# Editing an antibody against a head decoration protein

The target is a head decoration protein from Actinomycetes, or possibly one domain of it. Its binding site is mostly polar loops, bordered by a strand and short helices. The binder is an antibody Fv.

Target sequence: MTDIGVYETQFQSENLAWDLSSPGVPFTDGGTLDVSLFTQAQHFAKGYIPAGTVLGKKTSTGLLGPYLNTASDGRETAVGILRASVHVIQPNGTQKAKVGCALLKAFAVISVSKLPFTSATAAAGGYIDTAGQADLPTIFFAA

Starting antibody: VH: QVQLVESGAEVKKPGSSVKVSCKASGGTFEKSIISWVRQAPGRGLEWMGRFLIYNDIPNYAQNFPGRVTITADKSTSTVYMELRSLTSDDTAVYYCARKQRGSMSEVWGQGTMVTVSS VL: AIRMTQSPSTLSASVGDRVTITCRASQTIDDYLAWYQQKPGKAPKLLIYDASYLMSGVPSRFSGSGSGTEFTLTISSLQPDDFATYYCQQYRNQKQYTFGQGTRLEIK

Computed backbone of the complex, before any changes:
């Protein structure tokens, strides 16, 4: 280990390369994911929904799912970005129905190119687009 | 305060086309999804398609293959539905309906009667 | 396309009756089901969305239930204003909405 300072900075990061924010500045909030709104193959193939997933809220339930601009259940409006990865597969191999989460809602700086999903990798949503950026006017999206 | 006003009734000959307008007022037009629904006299509702204003994306019902074009003019907050190759079976009231993104609120136009007769 | 089938096609009832209208989808639509009311010469009015959630201003005598492929609209005590045609609509497929054929609720 010949450059410990650089590597120590990396050890603090849980694949949060997309989060360019100053520590302690962003507004975060709690929420509940409805795992049935996500697609295992697209969103949690490894058993977890990754930090950086863009979230929308299903109006009827108030529960969070993947943001998708073409949705019609309320998830067409981005409400925040998943702050930390959330494991959704239980030890017995079954999928959780609902799970608590934290999301960034404001005053964050986000690298779009480093987010976990694109329209190509997750057609069912969870990626950011121009409409979703407009829904989050106090989050700054950098290339 | 959100309203939709459709263009007036039309009488058309078979083989022609009709273009119905739907002017929106109130709310944020760019965040709207506009649907077109028709109803023949004494018949049920038939979904024709929708237009996602922000994305500039139409989706068309499969039972109108190649016959429907939906467009929007953001400068006038107006959506247009054009139905081509009219037959008497297209005689109906044509409604536009608006859903705002992030809301289940839904507003309907008053309907436009289109009569296709020779 | 997802087919939506309503039953009955016509329902005759008296004021004060409890009425039930059913809607069946040809494949699962989860809870993405709306109920509309339409009176002659008027545009449809959205009553219920996501199978069971009442729109603002809809009387509490209206209720919806179901998920997957089977759905019901119930009016607990029928009022004169409730005589209309009722439609279900699926919006699970965002690119191809479909309506049921309608149920005409008539005064007996």
């Amino acid at each position: 280990m010949t450059d410990i300072g650089v590597y120590e900075t990396q050890f603090q990061s849980e694949n949060l390369a997309w989060d360019l924010s100053s520590p302690g500045v962003p507004f975060t909030d709690g929420g509940t994911l409805d795992v049935s709104l996500f697609t295992q193959a697209q969103h949690f193939a490894k058993g977890y929904i990754p930090a950086g997933t863009v979230l929308g809220k299903k109006t009827s339930t108030g529960l969070l799912g993947p943001y998708l601009n073409t949705a019609s259940d309320g998830r067409e409006t981005a409400v925040g970005i998943l702050r930390a990865s959330v494991h959704v597969i239980q030890p017995n191999g079954t999928q959780k129905a609902k799970v608590g989460c934290a999301l960034l809602k404001a005053f964050a700086v986000i690298s779009v190119s480093k987010l976990p999903f694109t329209s190509a990798t997750a057609a069912a949503g969870g990626y950011i687009d121009t409409a979703g950026q407009a829904d989050l006017p106090t989050i700054f999206f950098a290339a | 305060q959100v309203q939709l006003v459709e263009s007036g009734a039309e009488v058309k000959k078979p083989g022609s086309s009709v273009k119905v307008s739907c002017k929106a007022s109130g709310g944020t037009f760019e965040k709207s999804i506009i649907s077109w629904v028709r109803q023949a006299p004494g018949r049920g509702l038939e979904w024709m398609g929708r237009f996602l204003i922000y994305n500039d994306i139409p989706n068309y019902a499969q039972n109108f293959p190649g016959r429907v074009t939906i467009t929007a003019d953001k400068s006038t907050s107006t959506v247009y539905m054009e139905l081509r190759s009219l037959t008497s079976d297209d005689t109906a009231v044509y409604y536009c309906a608006r859903k705002q993104r992030g809301s289940m609120s839904e507003v309907w136009g008053q309907g436009t009667m289109v009569t296709v007769s020779s | 396309a997802i087919r939506m089938t309503q039953s009955p096609s016509t329902l005759s009832a008296s004021v004060g009756d409890r009425v039930t209208i059913t809607c069946r989808a040809s494949q699962t639509i989860d809870d993405y089901l709306a109920w509309y009311q339409q009176k002659p010469g008027k545009a449809p009015k959205l009553l219920i969305y996501d199978a069971s959630y009442l729109m603002s201003g809809v009387p509490s005598r209206f209720s919806g239930s179901g998920s997957g492929t089977e759905f019901t609209l119930t009016i607990s005590s029928l009022q004169p204003d409730d005589f209309a045609t009722y439609y279900c609509q699926q919006y699970r497929n965002q690119k191809q909405y479909t309506f049921g054929q309608g149920t005409r609720l008539e005064i007996k």

Numbering runs sequentially along each chain, following no antibody scheme. Every structure and binding outcome here comes from computation, not experiment. Each design edits the best so far, the incumbent, and is compared with it.

## 1. Light-chain Tyr97Phe

Tyr97, in CDR-L3, grazes target Ser72. Does removing its hydroxyl help or harm binding?

Result: It helps, as predicted by the model, and becomes the incumbent. Phe97 still only grazes Ser72, but heavy-chain Arg50 gains a hydrogen bond to that serine, and heavy-chain Tyr54 now packs against target Ala134. The benefit may be indirect.

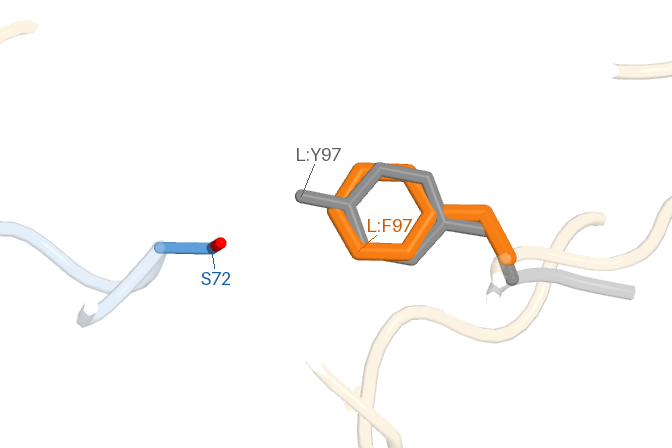
Light-chain Tyr97Phe beside Ser72, with the old side chain gray, the new one orange and target residues blue. In every panel, a dashed line is a polar contact in that particular model; the description keeps to bonds found in a majority of the models.

## 2. Heavy-chain Ser105Glu + light-chain Phe97Tyr

Ser105, in CDR-H3, has no steady target contact, and Phe97 brushes target Ser72. Will this pair engage the target more strongly?

Result: No, predicted binding weakens. Glu105 finds no partner, Tyr97 brushes Ser72, and heavy-chain Arg50 loses its bond to that serine. This mirrors design 1, so the restored hydroxyl may be explanation enough.

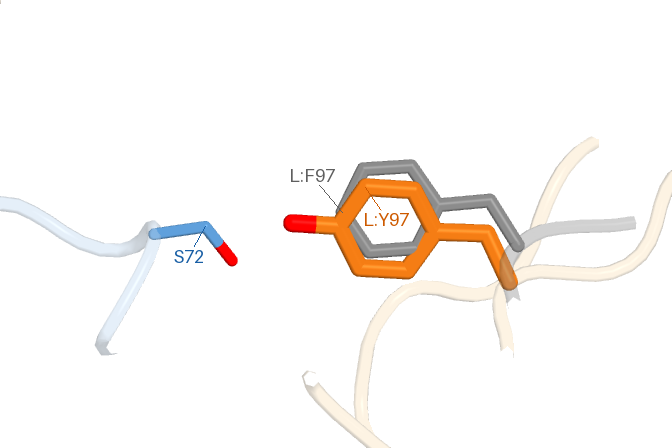
Light-chain Phe97Tyr beside target Ser72.

## 3. Heavy-chain Lys99Thr + light-chain Tyr53His

Lys99, in CDR-H3, forms a salt bridge with target Glu76, while Tyr53, in CDR-L2, rests against target Ser60. Do these edits improve binding?

Result: No, predicted binding is far worse, with no reliable pose. Threonine cannot supply the salt bridge and histidine offers less packing surface, but either edit could be responsible.

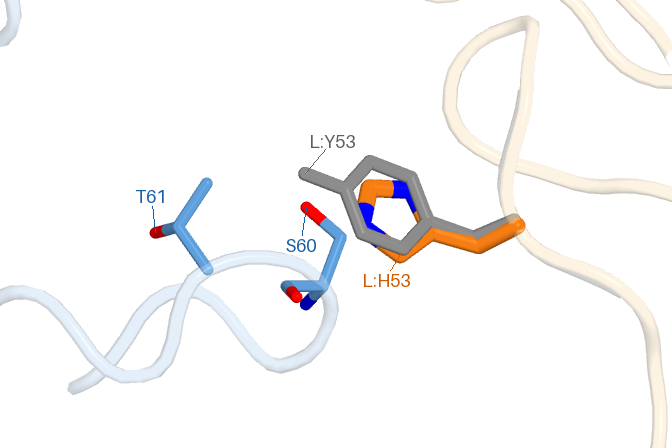
Light-chain Tyr53His, overlaid on the incumbent's pose, near target Ser60 and Thr61.

## 4. Heavy-chain Tyr54Val

Tyr54, in CDR-H2, packs against target Ala131 and Ala134. Is valine an upgrade or a downgrade?

Result: A predicted upgrade, and the new incumbent. Val54 keeps only the Ala131 contact. A compact hydrophobic group may suit this helix better, though the contacts alone do not explain the gain.

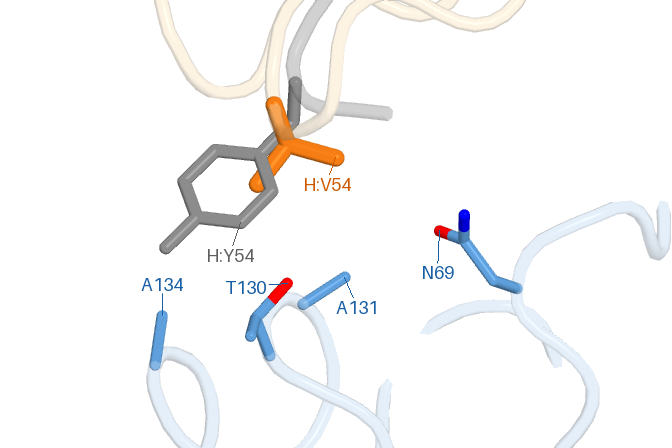
Heavy-chain Tyr54Val with target Asn69, Thr130, Ala131 and Ala134.

## 5. Light-chain Phe97His

Phe97 sits at the fringe of target Ser72. Does histidine help or harm?

Result: It harms predicted binding. His97 still skims Ser72, and light-chain Tyr32 gains packing on target Lys58, but heavy-chain Gly102 loses its backbone bond to target Thr77. With tyrosine also trailing phenylalanine, this position seems to prefer a nonpolar ring.

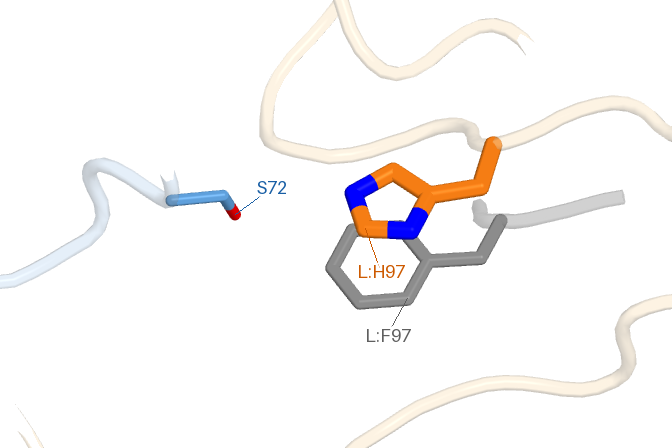
Light-chain Phe97His beside target Ser72.

## 6. Heavy-chain Arg50Tyr

Arg50, in CDR-H2, hydrogen-bonds to target Ser72 and the backbone of Thr70. Will tyrosine engage the target more strongly?

Result: No, predicted binding drops sharply, and the model cannot place the antibody with confidence. A rigid phenol probably cannot bridge this loop as arginine's flexible, donor-rich side chain does.

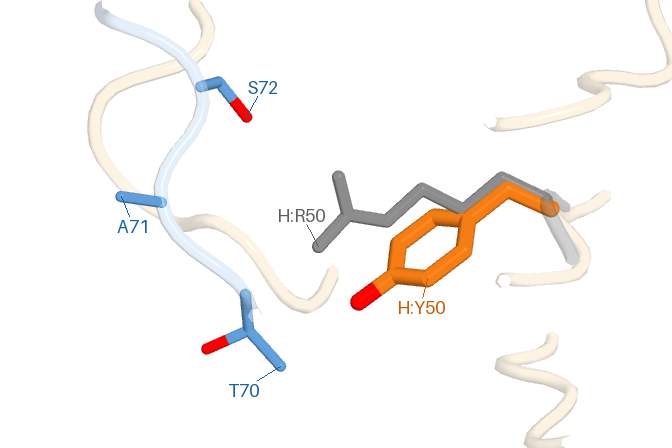
Heavy-chain Arg50Tyr, overlaid on the incumbent's pose, near target Thr70, Ala71 and Ser72.

## 7. Heavy-chain Arg101Tyr

Arg101, in CDR-H3, forms a salt bridge with target Asp135, hydrogen-bonds to Asn69 and the Glu76 backbone, and packs against Glu76. Does tyrosine bind better here?

Result: No, it is predicted to bind far worse, and no convincing pose emerges. This acidic patch likely needs a positive charge.

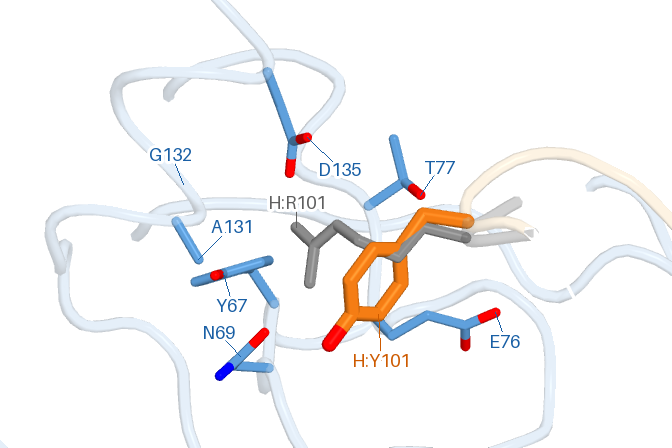
Heavy-chain Arg101Tyr, overlaid on the incumbent's pose, amid target residues including Asn69, Glu76 and Asp135.

## 8. Heavy-chain Val54Tyr + light-chain Asp50Asn

Val54 touches target Ala131. Asp50, in CDR-L2, hydrogen-bonds to and packs against target Ser60. Is this pair an upgrade or a downgrade?

Result: A large predicted downgrade, without a dependable pose. The variant differs from design 1 only by Asn50, which points to that edit as the main cause. The charge may matter, with target Lys58 nearby.

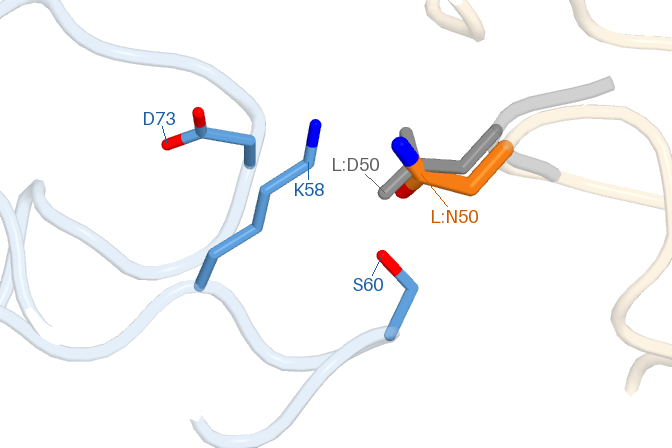
Light-chain Asp50Asn with target Lys58, Ser60 and Asp73.

## 9. Light-chain Asp50Thr

Asp50 is again the residue edited, with its hydrogen bond to target Ser60. Does threonine help or harm?

Result: It harms predicted binding severely, leaving the pose uncertain. Threonine and asparagine can both hydrogen-bond, so polarity alone seems insufficient without the carboxylate.

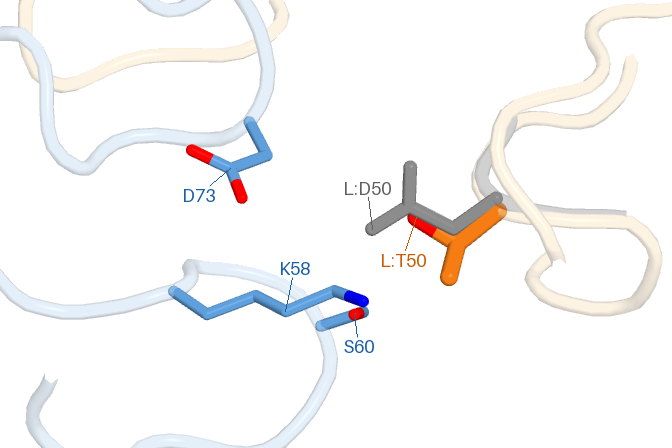
Light-chain Asp50Thr, overlaid on the incumbent's pose, near target Lys58, Ser60 and Asp73.

## 10. Light-chain Gln94Phe

Gln94, in CDR-L3, hydrogen-bonds to target Thr70 and packs against Thr70 and Ala71. Will phenylalanine engage more strongly?

Result: No, about as strongly in the prediction, so the incumbent stays. Phe94 lies across target Leu68, Thr70, Ala71 and Ser72. The broader packing may just offset the lost hydrogen bond.

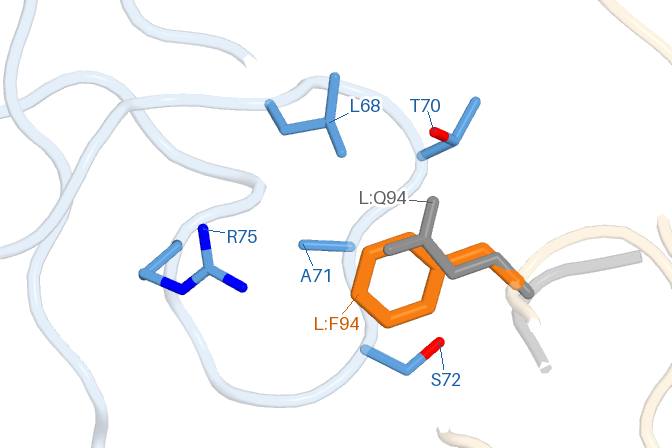
Light-chain Gln94Phe with target Leu68, Thr70, Ala71, Ser72 and Arg75.

## 11. Light-chain Gln94Asp + Gln96Glu

Gln94 contacts target Thr70 and Ala71, while Gln96, in the same loop, has no lasting target contact. Do acidic replacements improve binding?

Result: Yes, predicted binding goes up, and this becomes the incumbent. Asp94 keeps the hydrogen bond and packing with Thr70 but leaves Ala71, and Glu96 makes no steady contact. A carboxylate may accept that bond better, or the added charge may act at a distance. Neither edit can be credited alone.

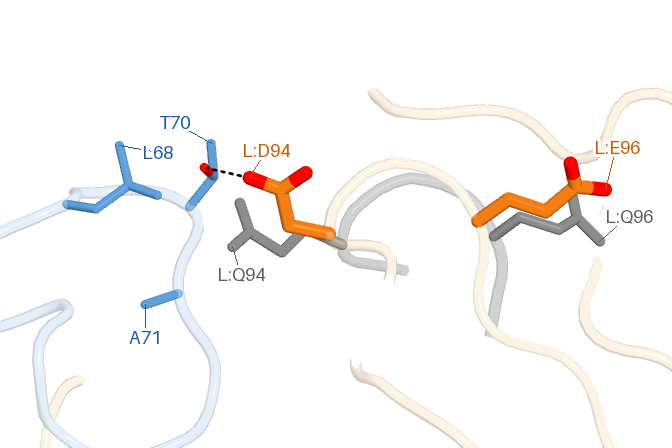
Light-chain Gln94Asp + Gln96Glu with target Leu68, Thr70 and Ala71.

## 12. Heavy-chain Gly102Pro

Gly102, in CDR-H3, hydrogen-bonds through its backbone to target Glu76 and Thr77. Is proline an upgrade or a downgrade?

Result: A steep predicted downgrade, with no trustworthy pose. Proline lacks a backbone NH and restricts the loop's shape, either of which could disrupt this close approach.

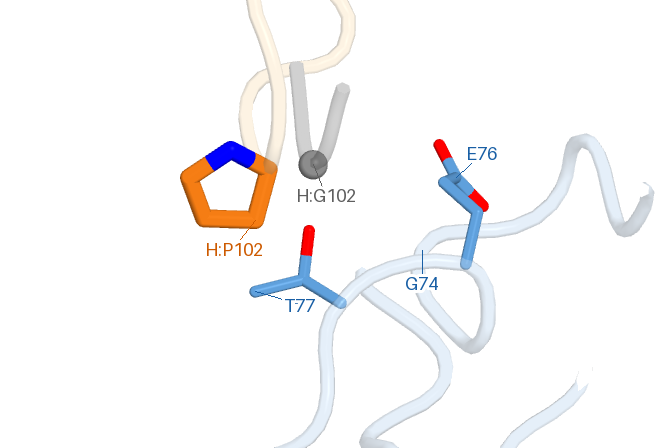
Heavy-chain Gly102Pro with target Gly74, Glu76 and Thr77.

## 13. Heavy-chain Arg101Lys + light-chain Ser52Glu

Arg101 links target Asn69, Glu76 and Asp135, while Ser52, in CDR-L2, has no steady partner. Does this pair help or harm?

Result: It greatly harms predicted binding. Lys101 retains arginine's contacts, Glu52 makes none, and heavy-chain Leu52 stops packing against target Asn69. These small shifts do not account for so large a drop.

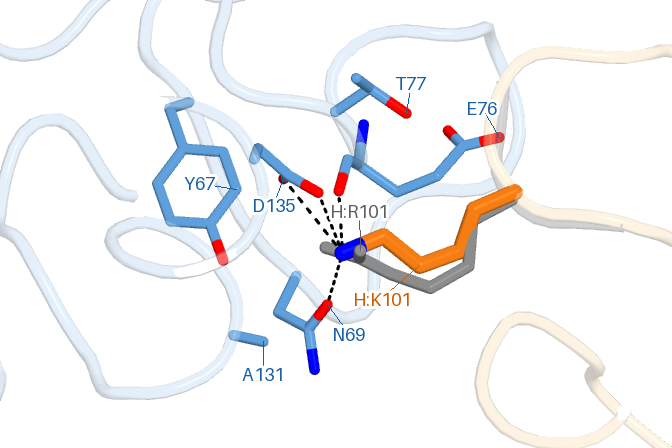
Heavy-chain Arg101Lys amid target residues including Asn69, Glu76 and Asp135.

## 14. Heavy-chain Arg101Lys

Arg101, with its bonds to target Asn69, Glu76 and Asp135, now changes alone. Will lysine engage more strongly?

Result: No, less strongly in the prediction, despite keeping the same contacts. Arginine's broad, flat guanidinium may serve these partners with better geometry. The loss is milder than in design 13, suggesting that light-chain Glu52 added to the harm there.

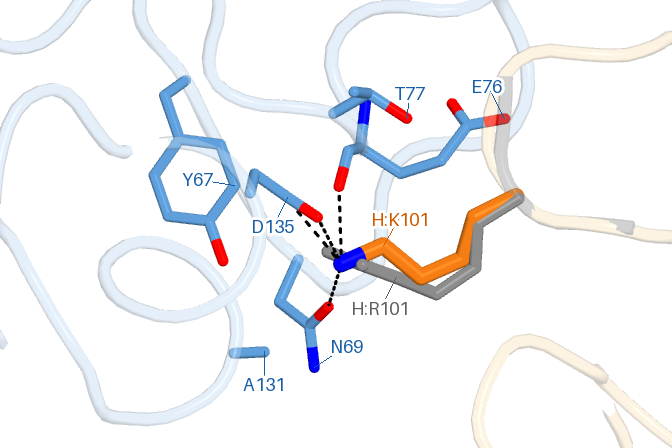
Heavy-chain Arg101Lys with target Tyr67, Asn69, Glu76, Thr77, Ala131 and Asp135.

## What this target wants

The best overall is design 11, carrying heavy-chain Tyr54Val and light-chain Gln94Asp + Gln96Glu + Tyr97Phe. It is predicted to bind far better than the start, with moderate confidence in the interface.

Final antibody: VH: QVQLVESGAEVKKPGSSVKVSCKASGGTFEKSIISWVRQAPGRGLEWMGRFLIVNDIPNYAQNFPGRVTITADKSTSTVYMELRSLTSDDTAVYYCARKQRGSMSEVWGQGTMVTVSS VL: AIRMTQSPSTLSASVGDRVTITCRASQTIDDYLAWYQQKPGKAPKLLIYDASYLMSGVPSRFSGSGSGTEFTLTISSLQPDDFATYYCQQYRNDKEFTFGQGTRLEIK

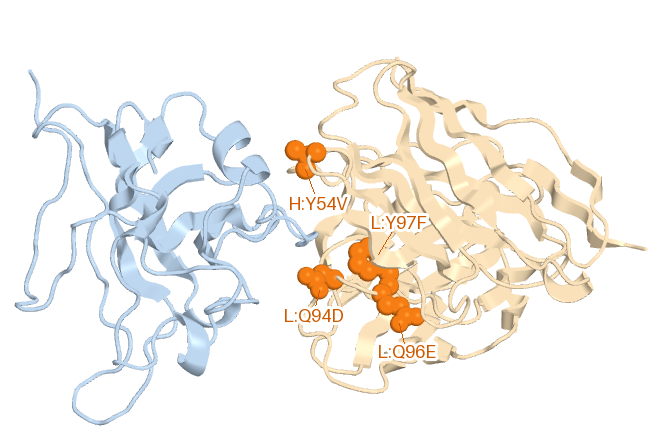
The final complex, with the target pale blue, the binder pale orange and side chains that differ from the start as orange spheres.

On the heavy chain, the predictions favor Arg101 against the target's acidic Glu76 and Asp135, Gly102 for backbone bonds to Glu76 and Thr77, Arg50 across Thr70 and Ser72, and compact Val54 on Ala131. Lys99 also pairs with Glu76, though it is never edited alone.

On the light chain, they favor a carboxylate at position 50 facing target Ser60, a nonpolar ring at 97, and the acidic pair at 94 and 96. Asp31 and Tyr32, both unedited, hold target Lys58 and Asp73.

They disfavor replacing either heavy-chain arginine, putting proline at heavy-chain 102, neutralizing light-chain Asp50 and, less certainly, adding glutamate at light-chain 52. Preserving the charged and backbone contacts appears to matter more than covering extra surface.